The starting design is a nanobody directed at the internal head protein of Straboviridae.

Target sequence: MKTFDEFLNESKDFSVEFQYRFSKYDEIEGYRAVIIGSKNENDVVDVIEAKDLKTILNSSKFKKFNISKAIVAKTEVNLNSKDIEKALKSTL

Starting nanobody: QVQLVETGGGLVQAGGSLRLSCATSGFTSRIYFEGWYRQAPGKERELVASILNGRRTDYADSVKGRFTISRDNAKNTISLEMNSLKPDDTAVYYCNIGELGGSFKDNWGQGTQVTVSS

A model of the two together, with the target as the first chain:
């Protein structure tokens, strides 16, 4: 049975920073999601890579984190593939 | 821009050992991830060993117990000690790092060829 404090922590546990992954020929080949703990912005707790954003967002590894904040280049973005991709393209 | 230079590859007989080294420079932000990847002909590049946040090491199942990743912060080098090598370990090996909070471009070196003969 969850405590009230555990329930509250589940709603704001983690942030995620999204980044492009590049090939050796400077072409975009995929994405990286960097999972950051809510208690310490320097506390990277996991990294998830895939060829496309939807694979990351739909993966069980990603879904186990209760993401409260998504970031691209220090800017908060909505947690969906369209908005994340738009923000990533603006970094190019 | 991050620069990565892999060295230490070569031809070795099965059961042998090699130690790969990766010199890193040009990073401007906090490094949260260091990894060794490999790519065999006709296959996708795969992560074989990593260090997360300077603390947690992870290995692909195919190399657990045989490979050891380490970092030397004073020299900005990442090493991969490879023991009990098998022909299936034959590949070009690449190192890579991840930086936080950036508009940085992730980059790859030329890699170092490891060839394991039977």

Numbering is sequential along each chain, not by an antibody scheme. The binder sits mainly against the target's strands. Its CDR1 reaches target R32, V34 and N42, its CDR2 lies along target V44 to D46, and its CDR3 follows the stretch from target E17 to D26. Nothing here is measured: every structure and outcome is a prediction.

## Trial 1: G98T

Binder G98, in CDR3, only grazes target R32. Is G98T predicted to be beneficial, detrimental or neutral?

Result: Detrimental. The variant has no reliable modelled placement. Threonine's branched side chain may crowd this spot or restrict a backbone that needs glycine's freedom.

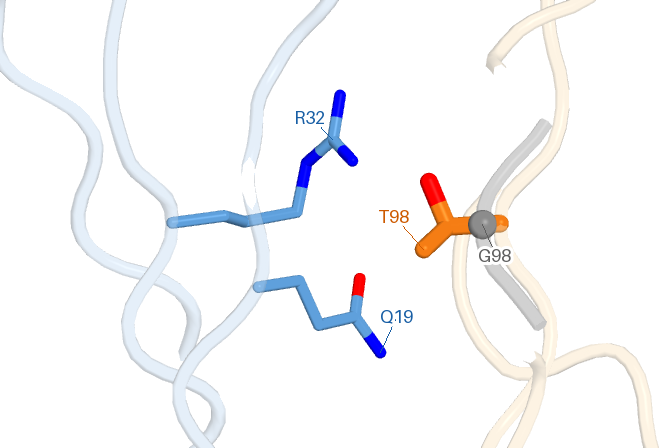
G98T beside target Q19 and R32, with the old side chain gray, the new one orange and target residues blue. Only one of the repeated predictions is pictured each time, with dashes for its possible hydrogen bonds; the text follows the consensus of the predictions, so the two can differ.

## Trial 2: Y32D and L52R

Binder Y32 hydrogen-bonds to target Q19 and R32 and rests against V34, V44 and V47. Binder L52 lies against target V44 to D46. Do these mutations undermine the running best's predicted binding?

Result: Yes, severely, and no dependable pose emerges. Placing charges against a valine-rich surface is probably costly, though neither mutation can be blamed alone.

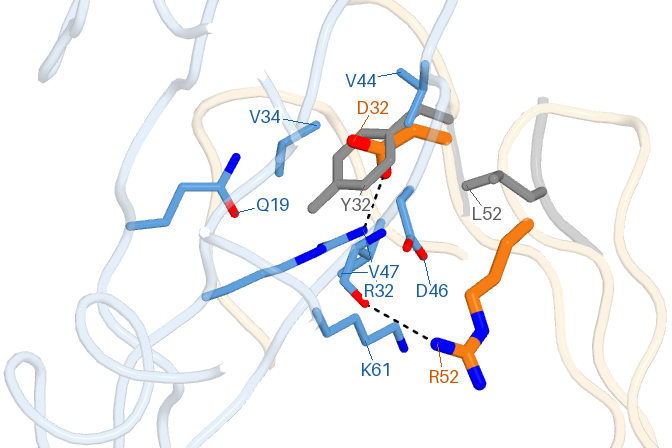
Y32D and L52R near target Q19, R32, V44 and D46.

## Trial 3: F33V and K105N

Binder F33 leans on target R32, while binder K105 touches target F22 and forms a salt bridge with D26. Will F33V with K105N let the binder engage the target more strongly?

Result: No, less strongly, by prediction, and its position is uncertain. Losing the ring, the positive charge or both could be responsible.

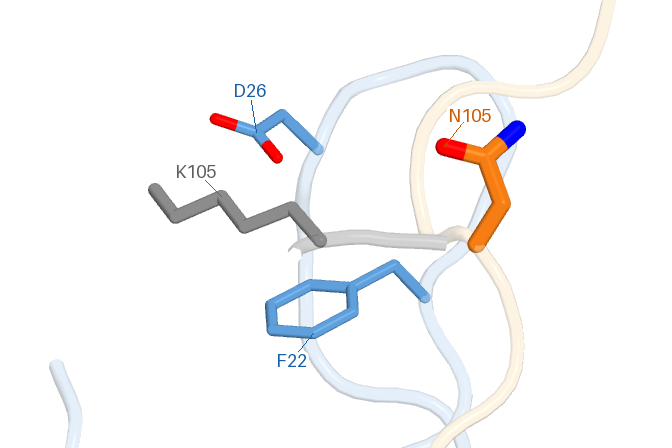
K105N, laid onto the earlier design's pose, with target F22 and D26.

## Trial 4: N53T and L100I

Binder N53 hydrogen-bonds to the backbone of target N42 and touches V44. Binder L100 contacts target V34 and V44. Is this pair expected to enhance affinity, reduce it or leave it unchanged?

Result: Reduce it. No convincing complex is predicted. Both replacements branch close to the backbone, which may spoil the fit despite their similar size.

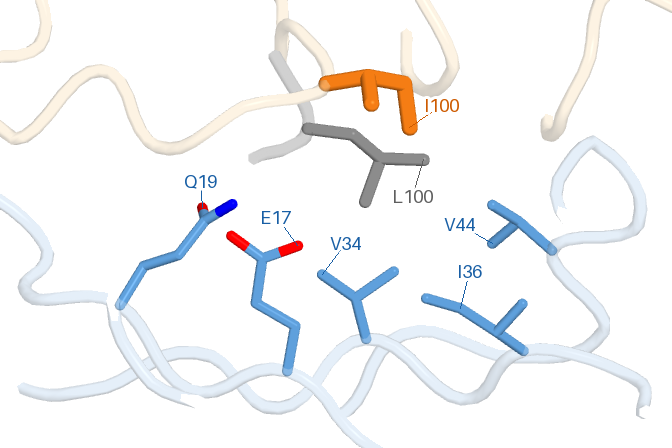
L100I near target V34, I36 and V44.

## Trial 5: G101W

Binder G101 makes a backbone hydrogen bond to target E17. Is the G101W variant predicted to bind more or less avidly than the running best?

Result: About equally, so it is not adopted. Tryptophan keeps the bond and spreads over target E17, I36, E41 and I71. There appears to be room for bulk, but the added contact brings no clear gain.

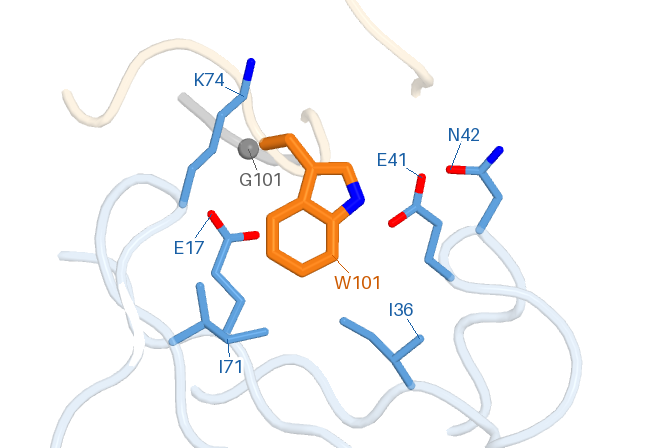
G101W among target E17, I36, E41 and I71.

## Trial 6: L100R and F104Y

In CDR3, binder L100 touches target V34 and V44, and binder F104 lies against target Q19. Which label fits the pair's predicted effect: beneficial, detrimental or neutral?

Result: Beneficial, and both mutations are carried forward. R100 forms a salt bridge with target E17, rests on I36 and hydrogen-bonds to the backbone of E41. Y104 only brushes target F22 and T91. Arginine plausibly suits this acidic area, but the credit belongs to the pair.

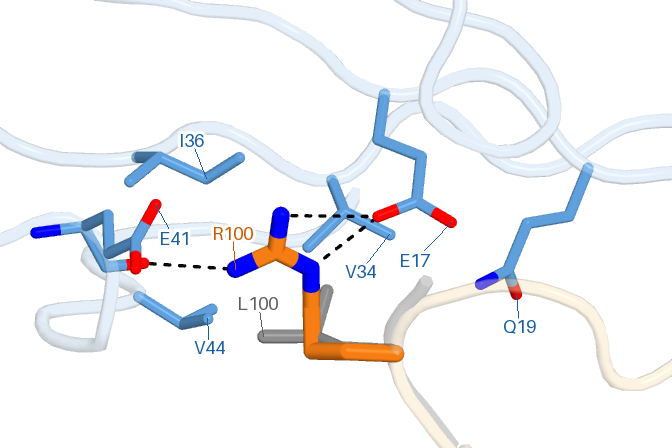
L100R with target E17, I36 and E41.

## Trial 7: Y32L and Y104L

Binder Y32 bridges target Q19, R32 and the nearby valines, while binder Y104 lightly touches target F22 and T91. Do the two leucines undermine what the running best does well?

Result: Yes, predicted binding falls sharply, with no trustworthy pose. Leucine cannot supply Y32's side-chain hydrogen bonds, a likely cost, although Y104L may also contribute.

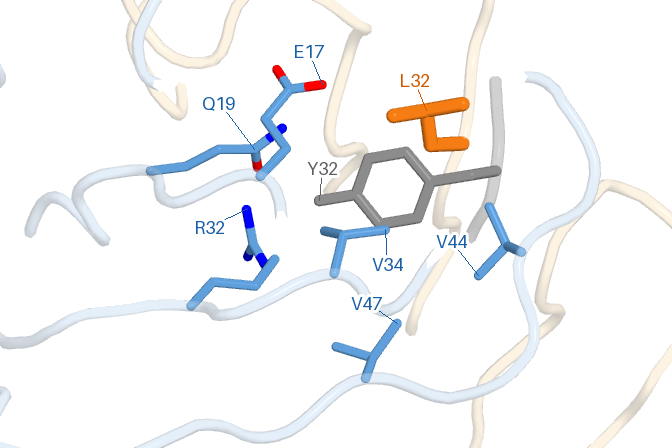
Y32L facing target Q19, R32, V34 and V47.

## Trial 8: D106F

Binder D106, in CDR3, forms a salt bridge with target R21. Will D106F strengthen the modelled engagement?

Result: No, it weakens it. F106 lies against target R21 and R32, but the salt bridge is gone. Ring contact with these arginines apparently does not replace an opposite charge.

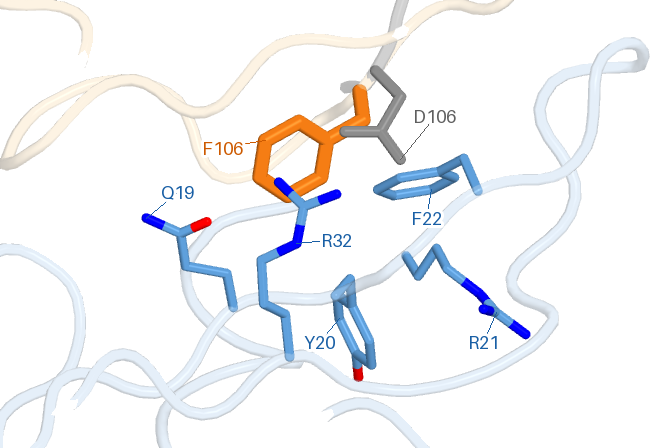
D106F beside target R21, F22 and R32.

## Trial 9: G101S

Binder G101 holds target E17 through a backbone hydrogen bond. In predicted terms, is G101S affinity-enhancing, affinity-reducing or affinity-neutral?

Result: Affinity-reducing. S101 loses that bond and only skims target E17 and K74. Binder D106 gains contact with target R21, but binder Y32 and L52 lose some packing against target Q19 and V47, respectively. Since tryptophan is tolerated here, a shifted loop is a likelier cause than size.

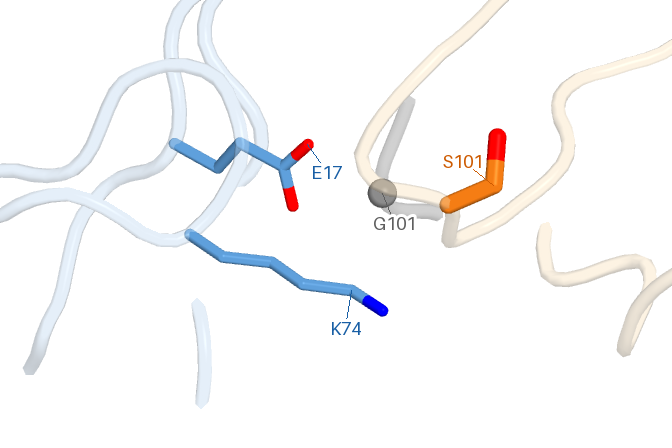
G101S near target E17 and K74.

## Trial 10: L52Y and R100T

Binder L52 runs along target V44 to V47, and binder R100 engages target E17, I36 and E41. Should we expect this variant to bind more or less avidly than the running best?

Result: Much less avidly, and its placement is unresolved. Threonine lacks the charge to pair with target E17, and tyrosine may fit the strand poorly. Their effects cannot be separated.

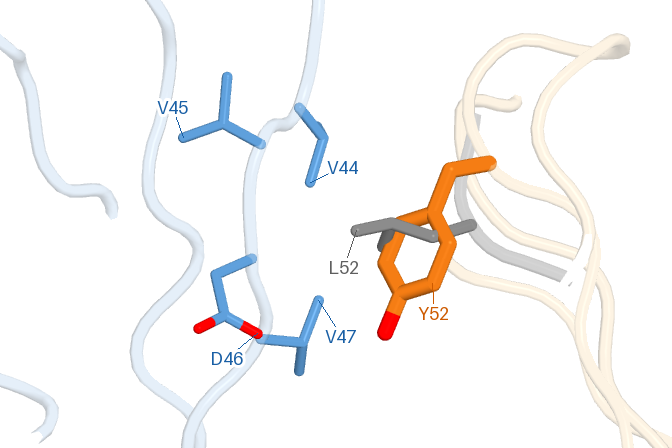
L52Y alongside target V44 to V47.

## Trial 11: Y32M

Binder Y32 combines hydrogen bonds to target Q19 and R32 with packing against V34, V44 and V47. Would you label Y32M beneficial, detrimental or neutral?

Result: Strongly detrimental in the prediction, with no credible pose. This mutation comes alone, so it shows that position 32 matters. A flexible hydrophobic chain seems unable to replace the ring and hydroxyl.

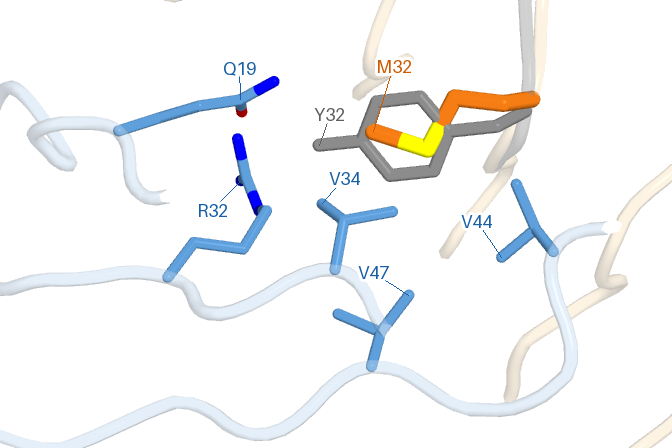
Y32M amid target Q19, R32, V34, V44 and V47.

## Trial 12: R30Y

Binder R30, in CDR1, touches target N42 and hydrogen-bonds to its backbone. Does R30Y undermine the running best's predicted binding?

Result: No, it builds on it greatly and is kept. Y30 rests on target N42 without the hydrogen bond. Binder N53 gains a bond to the backbone of target V44, and binder R100 gains a bond to target N42 and packing against E17. Binder Y37, E44 and L52 lose their links to target R32, K51 and V47, respectively. The ring may help neighbouring loops settle, but these exchanges do not fully explain so large a gain.

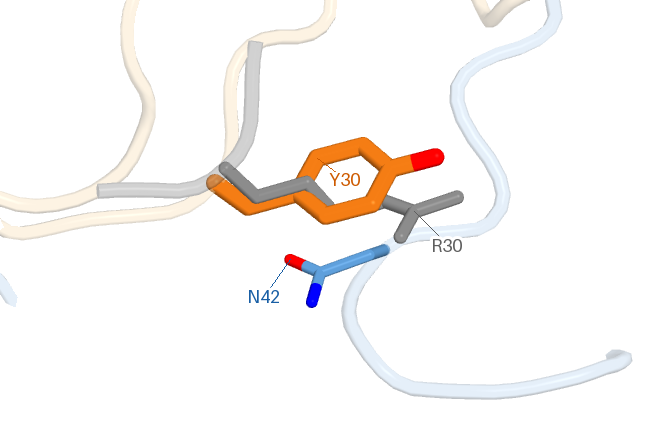
R30Y next to target N42.

## Trial 13: L52H and D106E

Binder L52 now contacts target D46. Binder D106 pairs with target R21 and hydrogen-bonds to the backbone of F22. Will these mutations let the binder engage more strongly?

Result: No, far less strongly by prediction, with no settled pose. Glutamate keeps the charge but may reach too far, or histidine may be too polar for its site.

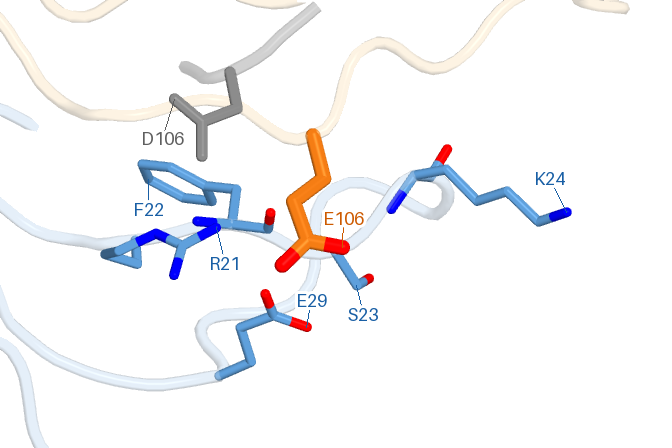
D106E, laid onto the earlier design's pose, near target R21, F22 and K24.

## Trial 14: L52F and G101L

Binder L52 touches target D46, and the backbone of binder G101 bonds to target E17. Does the pair enhance, reduce or preserve predicted affinity?

Result: It greatly reduces it. F52 covers target V44 to V47, L101 keeps the backbone bond and touches target E17 and K74, and binder R100 reaches target V44. However, binder N53 loses its hold on target N42 and its packing against V44, while binder Y32 loses packing against target Q19. The extra bulk may displace more useful contacts.

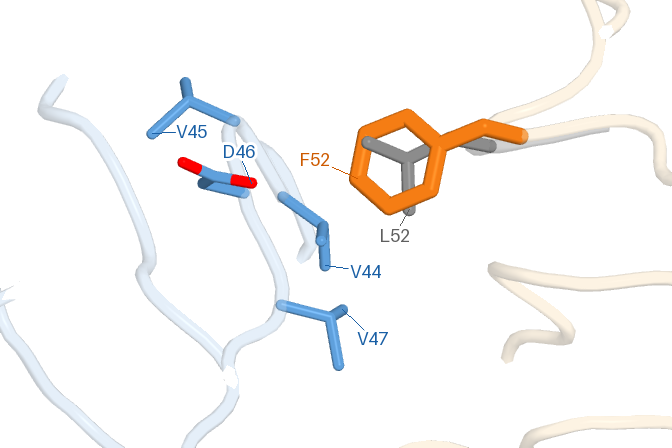
L52F against target V44 to V47.

## Trial 15: N96D and D106N

Binder N96, at the base of CDR3, has no lasting target contact. Binder D106 engages target R21 and the backbone of F22. Is this variant expected to bind more or less avidly?

Result: More avidly, and it becomes the running best. D96 forms salt bridges with target R21 and R32. N106 lies along target F22, S23, K24 and D26, hydrogen-bonding to D26. Binder Y37 bonds to target R21, and a like-charge encounter between that arginine and binder R45 disappears. The pair seems to move the negative charge to a better place.

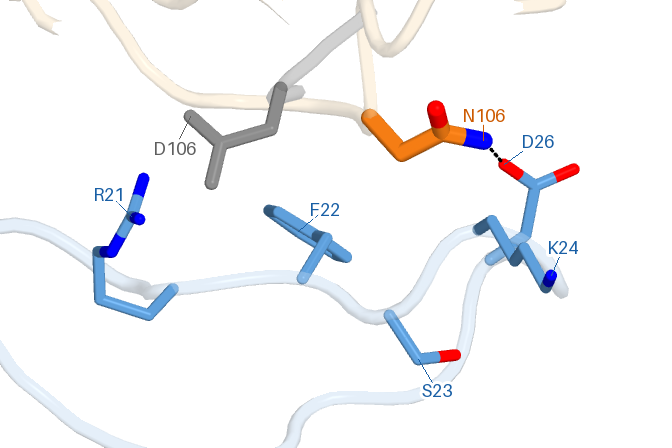
D106N with target R21, F22, K24 and D26.

## Trial 16: Y32S and D96G

Binder Y32 spans target Q19, R32 and the valines, while binder D96 pairs with target R21 and R32. Is the modelled effect beneficial, detrimental or neutral?

Result: Highly detrimental, leaving the binder's position in doubt. Both the ring and the charge that meet target R32 are removed, and either loss could matter.

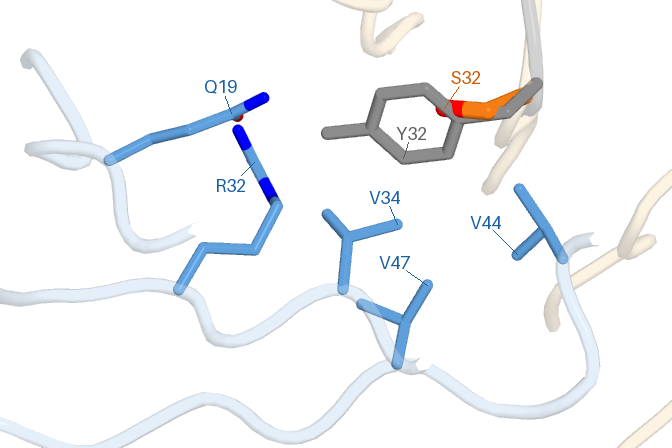
Y32S opposite target Q19, R32 and V34.

## Trial 17: Y32N and L52W

Binder Y32 bonds to target Q19 and R32 beside the valines, and binder L52 touches target D46. Do these mutations undermine the running best?

Result: Yes, predicted binding drops steeply and no reliable pose is found. Asparagine probably lacks tyrosine's reach, and tryptophan may crowd the strand.

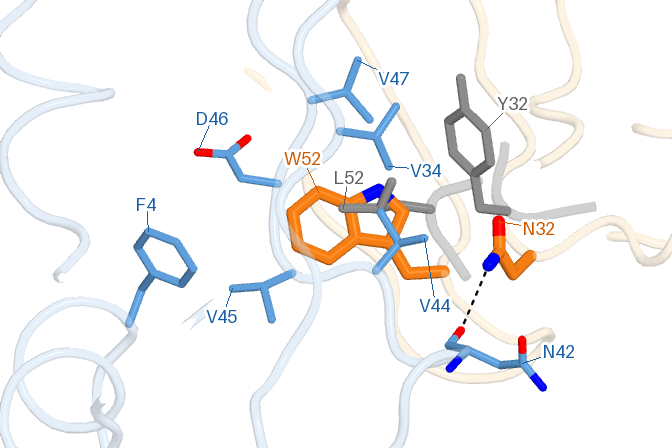
Y32N and L52W near target V34, V44, D46 and V47.

## What this target wants

The overall best comes from trial 15 and carries R30Y, N96D, L100R, F104Y and D106N. Its interface is modelled with confidence, and it is predicted to bind far better than the start.

Final sequence: QVQLVETGGGLVQAGGSLRLSCATSGFTSYIYFEGWYRQAPGKERELVASILNGRRTDYADSVKGRFTISRDNAKNTISLEMNSLKPDDTAVYYCDIGERGGSYKNNWGQGTQVTVSS

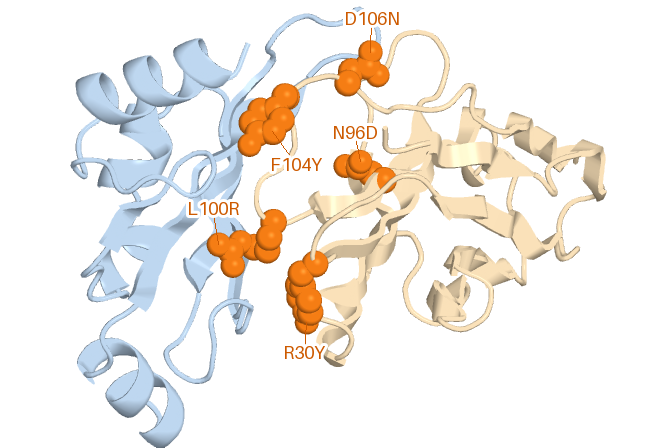
The whole final complex, with the target pale blue, the binder pale orange and side chains that differ from the start as orange spheres.

The predictions favor tyrosine at binder position 32, where it serves both polar target Q19 and R32 and the adjoining valines. They also favor tyrosine at 30, against target N42, the only gain traced to a single mutation.

The favored charges are complementary: binder D96 faces target R21 and R32, and binder R100 faces target E17. These arrive with N106, beside target D26, and Y104, which ends up against target A73 and T91, so their separate worth is unknown. Unchanged binder R45 and R56 pair with target E29 and D46, while binder N53, E99, G101 and W108 add hydrogen bonds involving backbone atoms.

The predictions argue against replacing binder Y32, putting threonine at 98 or serine at 101, and removing the acid that meets target R21 without supplying another. Leucine is the safest choice at 52, although its replacements are only tried in pairs. Extra bulk that merely adds contact brings no predicted gain.